# A nanobody against a Nitrospira single-stranded DNA-binding protein

The target is a single-stranded DNA-binding protein from Nitrospira, or possibly one domain of it: MTYAHVELVGRVATTPVCAAVGARRVTNLRVAIDRPIQATRPGHTPPLFLSVCIWDHALDHQLPSLTKGQTVKVTGRLDTRTSAHTGLTYTHVVTDHIELMPPEVHRRAA

The starting binder is a nanobody (VHH) of 126 residues: QVQLQESGGGLVQAGGSLRLSCAASGNISSILIMGWYRQAPGKERELVASIASNGRTYYADSVKGRFTISRDNAKNTVYLQMNSLKPEDTAVYYCAATAPVGPYFDPRNSALYNYWGQGTQVTVSS

Backbone model:
Amino acid sequence: MTYAHVELVGRVATTPVCAAVGARRVTNLRVAIDRPIQATRPGHTPPLFLSVCIWDHALDHQLPSLTKGQTVKVTGRLDTRTSAHTGLTYTHVVTDHIELMPPEVHRRAA
Amino acid sequence: QVQLQESGGGLVQAGGSLRLSCAASGNISSILIMGWYRQAPGKERELVASIASNGRTYYADSVKGRFTISRDNAKNTVYLQMNSLKPEDTAVYYCAATAPVGPYFDPRNSALYNYWGQGTQVTVSS
């Protein structure tokens, strides 16, 4: 058996948008993740951007509404999905768990 | 960095027709969904029709059979042909466009759309 599991911490880069799919709901967003600065690479290294989907059952009912700019921790699996409307294939994280990282004061380790 | 320009609005008698146009310019290569919303005074903005780059369309129930959305990819222009107009169709009509960030979307959710035109008034008199 093979699999791809993801754990990431990043900033919500787009306004999260919810969609109904049958009787279920899913929220799409992108997360920006800073990439390490490498001494041997000239110039600016842009963030890694990942598409993330969050089905309604993966949301902790204690979680406040997600907004652009918030820092989140996401765990889940990598998967692909082709949009029936556009024919584009997205590689995205299917969320198992998401939590909001605390504001500025709270992102530091003890 | 995407601009949407509506045209074709105006005053028309009930039972008449109008054709709205929306031309997209700028960095348009990523635009995958275009559509028309409308807002009557005192009401929320609502989806009228949408069209995806693959030609798939959606219509609000209130306009099915009377309105037709179409797209000219060579001109990057979307059209709304409005037939059998009724006084309740009176509203400001907005062109909207987006490049969704994932495979799931609901065209009725106005938060999906990143780009909006200035709006064009359609008034249907009885």

The site consists of a face of β-strands and a neighboring loop that carries target A84, H85 and T86. The binder's CDR3 lies across the strands, while CDR1 and CDR2 approach the loop. Residues are numbered sequentially along each chain, not by an antibody scheme.

Every structure and every effect on binding described here is computed, not measured. Each variant is compared with the parent sequence, meaning the best design up to that point.

## 1. P103A

P103A, in CDR3, gives a predicted loss. The proline packs against target R81, S83, Y90 and H92, whereas the alanine variant has no reliable docked position. Alanine offers less surface and frees the backbone, so the ring probably contributes both packing and loop shape.

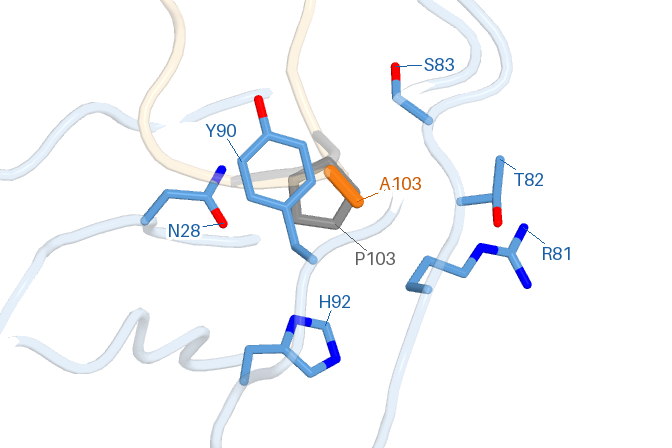
P103A near target R81, S83, Y90 and H92, with the old side chain gray, the new one orange and target residues blue. Each close-up shows one of several predicted models, with close polar atoms joined by dashes; the discussion ignores those that don't recur across predictions.

## 2. G102Q

The CDR3 substitution G102Q is predicted to weaken binding greatly. Glycine only grazes target N28 and Y90, and with glutamine the model cannot place the binder confidently. Glycine needs little room and allows unusual backbone angles, either of which may matter here.

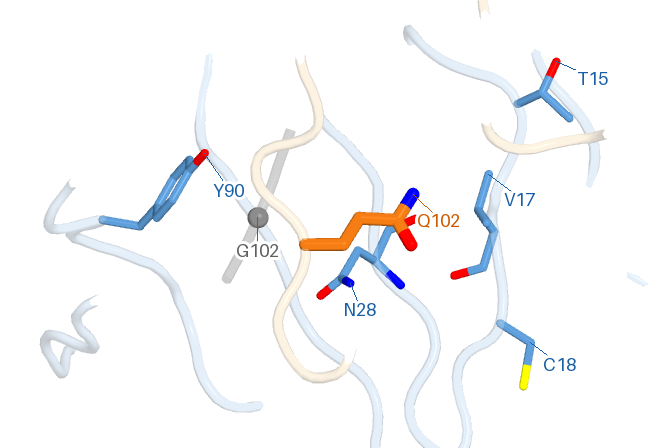
G102Q, laid onto the earlier design's pose, near target N28 and Y90.

## 3. L112F

With L112F in CDR3, the nanobody is more likely to bind, by the model. Leucine packs on target V17, while phenylalanine reaches both V17 and A19, plausibly covering more of this nonpolar patch. Elsewhere, binder P107 gains packing on target H85, and binder N54 trades a hydrogen bond to the H85 backbone for one to the T86 backbone. L112F enters the parent sequence.

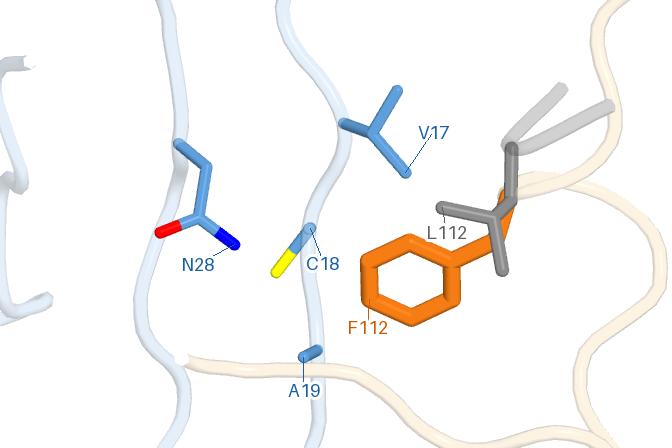
L112F beside target V17 and A19.

## 4. P103R and Y104W

Together, the CDR3 substitutions P103R and Y104W bring a large predicted loss. In the parent, P103 packs on target R81, Y90 and H92, and its backbone hydrogen-bonds to S83. Binder Y104 lies against target V26, C53, W55, R81 and H92, with a backbone hydrogen bond to N28.

No dependable complex emerges for the variant. Arginine could be repelled by R81 and tryptophan could be too bulky, but the two effects cannot be separated.

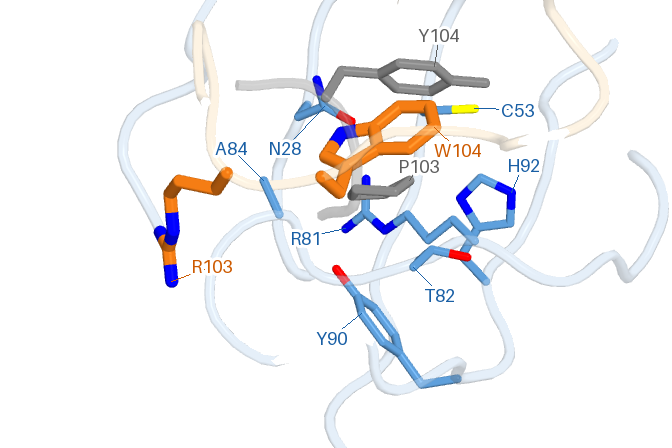
P103R and Y104W among target C53, R81, Y90 and H92.

## 5. G102S and Y104N

Combining G102S with Y104N is computed to be strongly unfavorable. The docking becomes uncertain. Serine adds a side chain where glycine just brushes target Y90, and asparagine puts a small amide in place of the ring against target V26, C53 and W55. Either could be responsible.

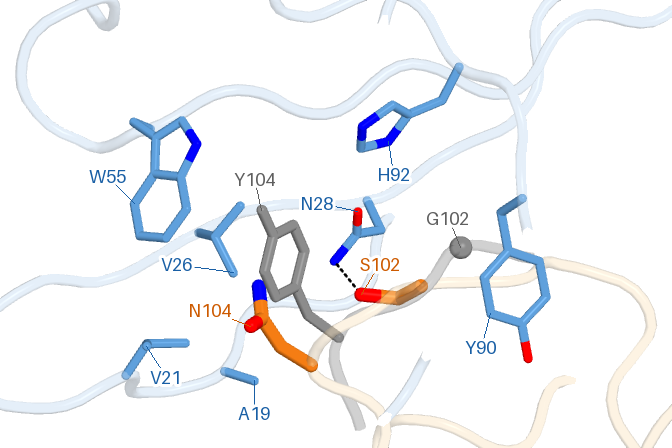
G102S and Y104N near target V26, N28, W55 and Y90.

## 6. N54Q and Y104T

A variant carrying N54Q in CDR2 and Y104T in CDR3 is much less likely to bind, by the model. Its position on the target is unresolved. Glutamine lengthens the side chain that hydrogen-bonds to the target T86 backbone, while threonine is probably too short to fill the tyrosine's pocket.

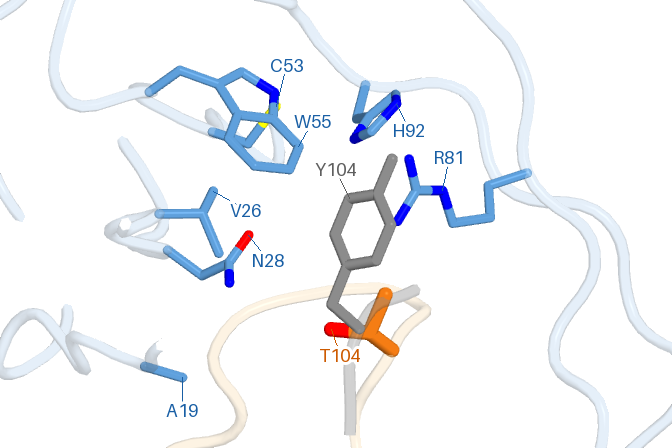
Y104T facing target V26, C53, W55 and R81.

## 7. N54D and Y104E

N54D with Y104E is predicted to weaken binding sharply. Again there is no trustworthy placement. Aspartate lacks the amide NH₂ that asparagine may donate to the target T86 backbone. Glutamate could in principle pair with target R81, but it also brings charge to a largely nonpolar pocket.

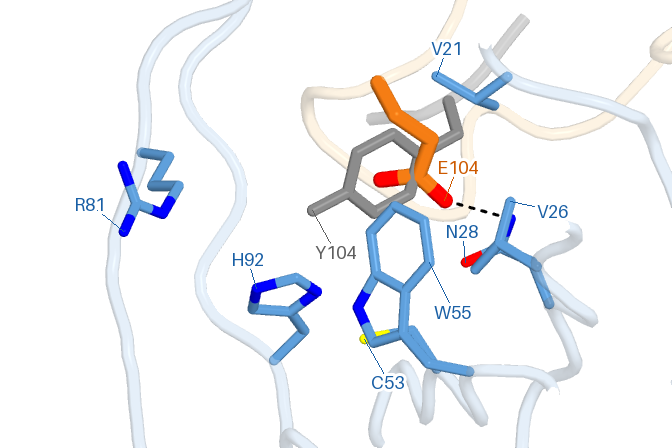
Y104E among target V26, C53, W55 and R81.

## 8. F105W

F105W, in CDR3, is computed to be unfavorable. Phenylalanine packs on target H85, whereas tryptophan hydrogen-bonds to S83 and packs on T86. These contacts alone do not explain the loss, though the larger ring may be awkward beside the target loop.

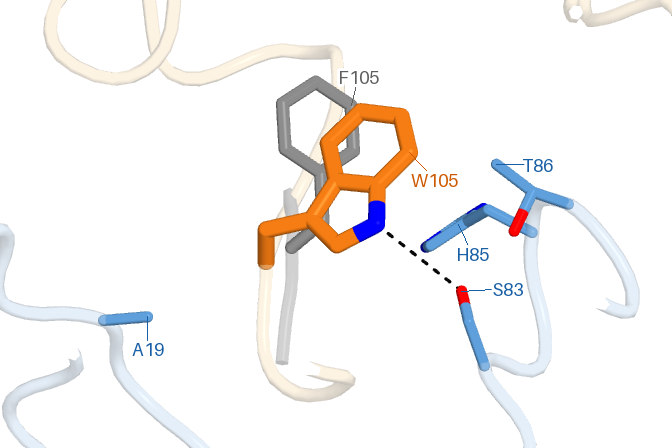
F105W near target S83, H85 and T86.

## 9. N54D and P107I

Pairing N54D with the CDR3 substitution P107I produces a large predicted loss. The parent's N54 hydrogen-bonds to the target T86 backbone and its P107 packs on H85, but the variant settles into no convincing pose. Both substitutions alter a contact with the same target loop, and N54D is never tested alone, so the cause stays open.

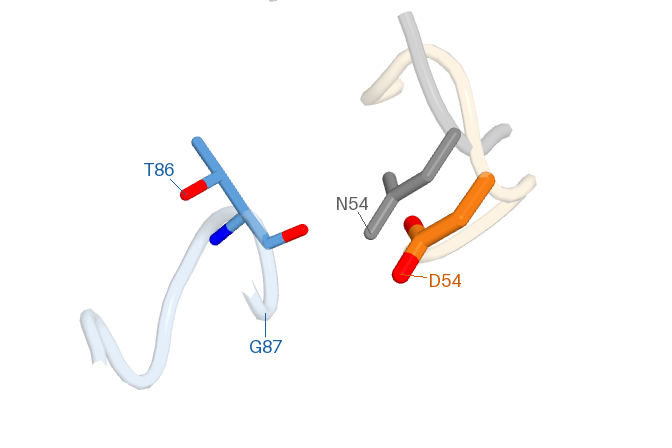
N54D beside target T86 and G87.

## 10. P103L and A111D

With P103L and A111D in CDR3, the binder is far less likely to bind, by the model. No clear binding mode remains. Leucine removes the rigid ring against target R81, Y90 and H92, while aspartate places a charge where alanine lightly touches the nonpolar target V17.

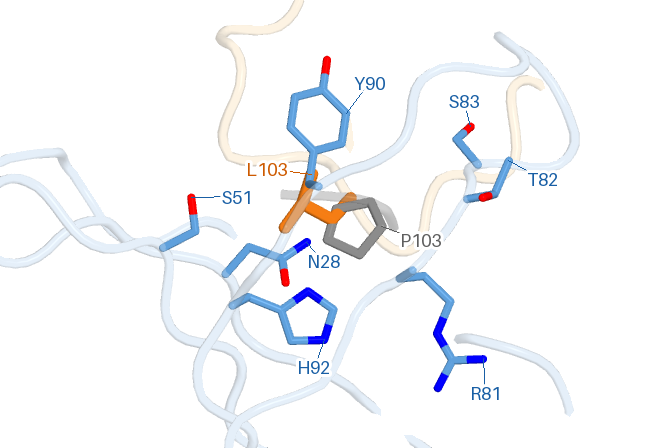
P103L near target R81, S83, Y90 and H92.

## 11. I33P and S50R

I33P in CDR1 and S50R in CDR2 are jointly computed to be highly unfavorable. Isoleucine packs on target T86, serine has no consistent target contact, and the variant cannot be docked with confidence. Proline might distort CDR1, or arginine might crowd the nanobody's own loops.

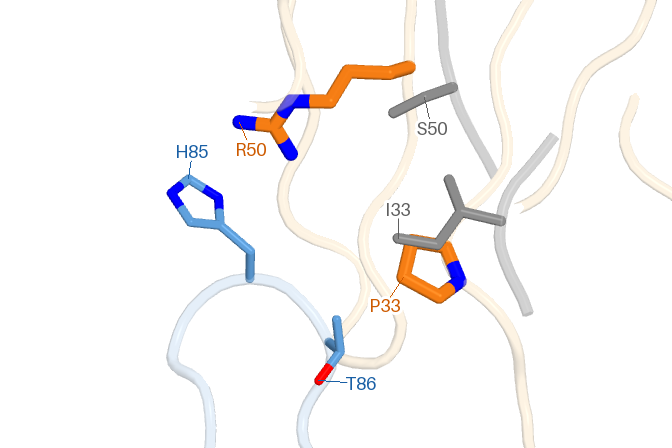
I33P and S50R, shown with target H85 and T86.

## 12. P100L and V101Y

The CDR3 pair P100L and V101Y is predicted to weaken binding. The backbone of P100 hydrogen-bonds to target Y90, whereas leucine merely skims T14. V101 packs on target N28, L29 and R30 and makes a backbone hydrogen bond to S51, but tyrosine rests on T14 and V17 instead.

Binder N54 gains packing on target L88, while binder Y104 loses its backbone bond to N28. The larger side chains seem to pull this stretch of CDR3 out of position.

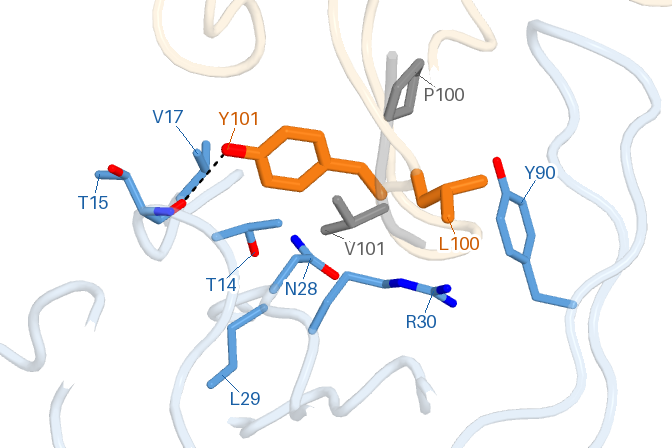
P100L and V101Y near target T14, V17, N28, R30 and Y90.

## 13. P103L

On its own, P103L gives a large predicted loss. The proline's contacts with target R81, S83, Y90 and H92 give way to an uncertain pose, so A111D is not needed to explain variant 10. Since both smaller alanine and larger leucine fare worse, proline's shape and rigidity probably matter more than hydrophobicity alone.

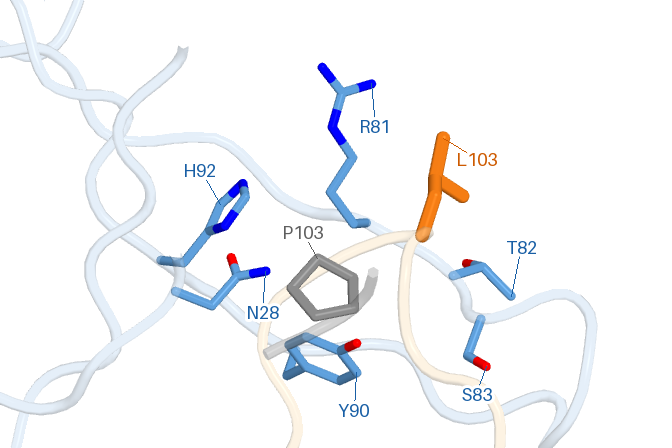
P103L with target R81, S83, Y90 and H92.

## 14. G102D

G102D is predicted to weaken binding severely. Glycine has only a glancing contact with target Y90, yet aspartate leaves the binder without a credible placement. Together with G102Q, this suggests that the position has little room for a side chain or needs glycine's backbone freedom.

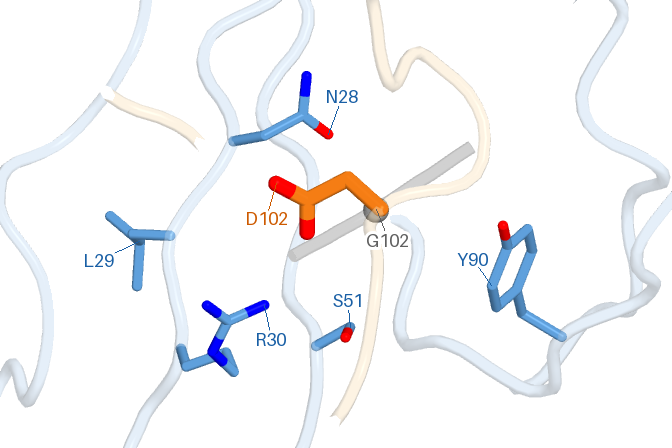
G102D near target N28, R30 and Y90.

## 15. Y104P

Y104P makes the nanobody much less likely to bind, by the model. The complex is no longer well defined. Proline cannot match the tyrosine's reach toward target V26, C53 and W55, and it also restricts the backbone, so lost packing and altered loop shape may both contribute.

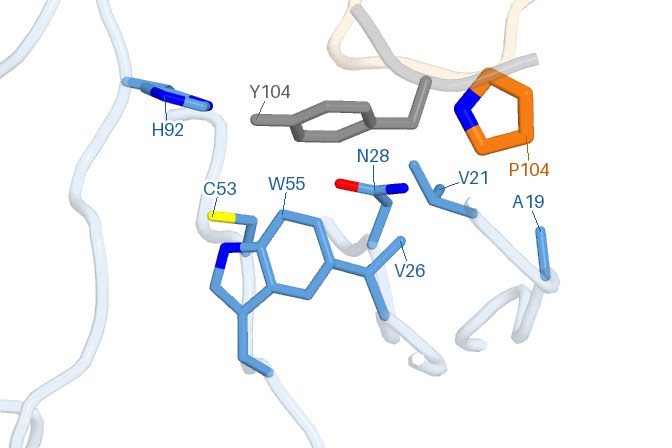
Y104P facing target V26, N28, C53 and W55.

## 16. L32D and Y104F

L32D in CDR1 and Y104F in CDR3 together give a large predicted gain. Leucine packs on target L88, whereas aspartate packs on Y90 and hydrogen-bonds to it, as suits a carboxylate beside a tyrosine hydroxyl. Phenylalanine keeps the packing of Y104 and adds target V21 and N28, although the backbone bond to N28 disappears. Dropping the hydroxyl may suit this mostly nonpolar pocket.

Binder P100 gains packing on target R30 and a backbone bond to S51, and binder N54 now packs on L88. Binder I33 loses target T86, and binder V101 loses N28 and L29. Neither substitution can be credited alone, and both pass into the parent sequence.

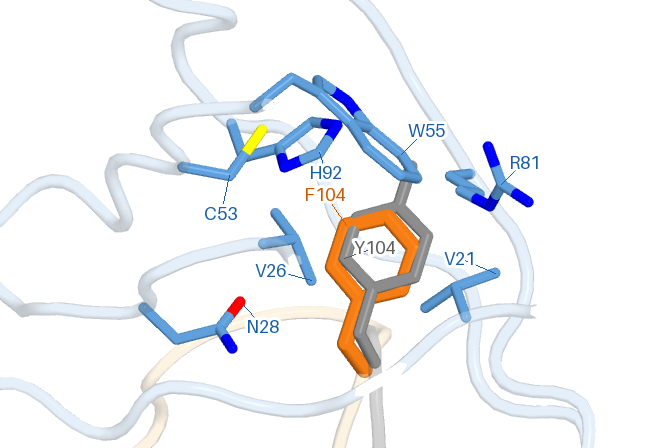
Y104F among target V21, V26, N28, C53, W55 and R81.

## 17. F105V

F105V is predicted to strengthen binding. In the current parent, phenylalanine packs on target T86, while valine only brushes S83 and H85. However, binder I33 regains T86, binder V101 regains L29, and the backbone of binder P103 again hydrogen-bonds to S83. A smaller side chain may let its neighbors settle closer, which also fits the loss with F105W. The substitution is kept.

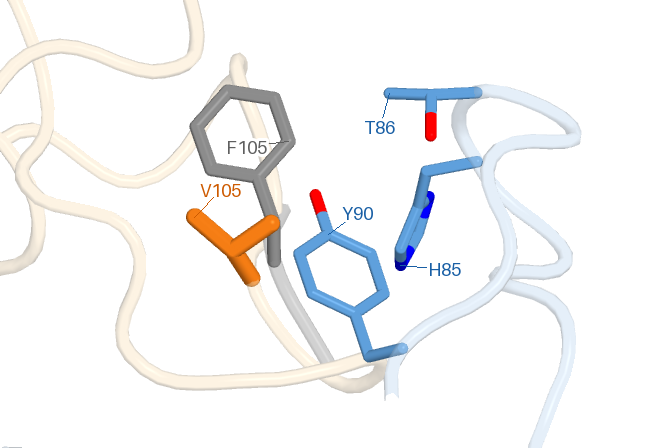
F105V near target H85, T86 and Y90.

## What this target wants from a binder

The best design carries L32D, Y104F, F105V and L112F. It has a confidently modelled interface and a large predicted gain over the start.

Its sequence is: QVQLQESGGGLVQAGGSLRLSCAASGNISSIDIMGWYRQAPGKERELVASIASNGRTYYADSVKGRFTISRDNAKNTVYLQMNSLKPEDTAVYYCAATAPVGPFVDPRNSAFYNYWGQGTQVTVSS

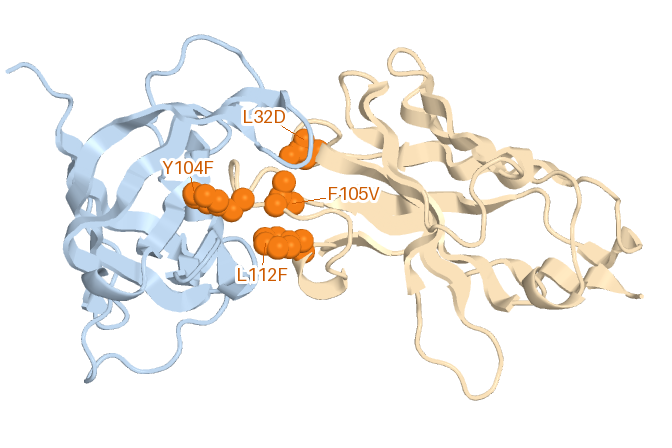
The final complex, with the target pale blue, the binder pale orange and side chains that differ from the start as orange spheres.

The predictions favor an interface centered on CDR3. Binder F104 fills the pocket of target V21, V26, N28, C53, W55 and R81. Ahead of it, G102 and P103 appear to shape the loop, with the proline against target R81, Y90 and H92. Compact P100 and V101 meet target R30, S51, T14 and L29. Further along, the model prefers a small valine at 105 and an aromatic ring at 112, over target V17 and A19.

In the other loops, the favored design pairs binder D32 with target Y90, although D32 is tested only alongside F104. Binder I33 and N54 hold target T86 through packing and a hydrogen bond to its backbone.

The predictions argue against replacing G102 or P103, against proline at 104, and against tryptophan at 105. Paired substitutions also caution, less conclusively, against small polar, charged or oversized residues at 104, extra bulk at 100 and 101, and changes to N54.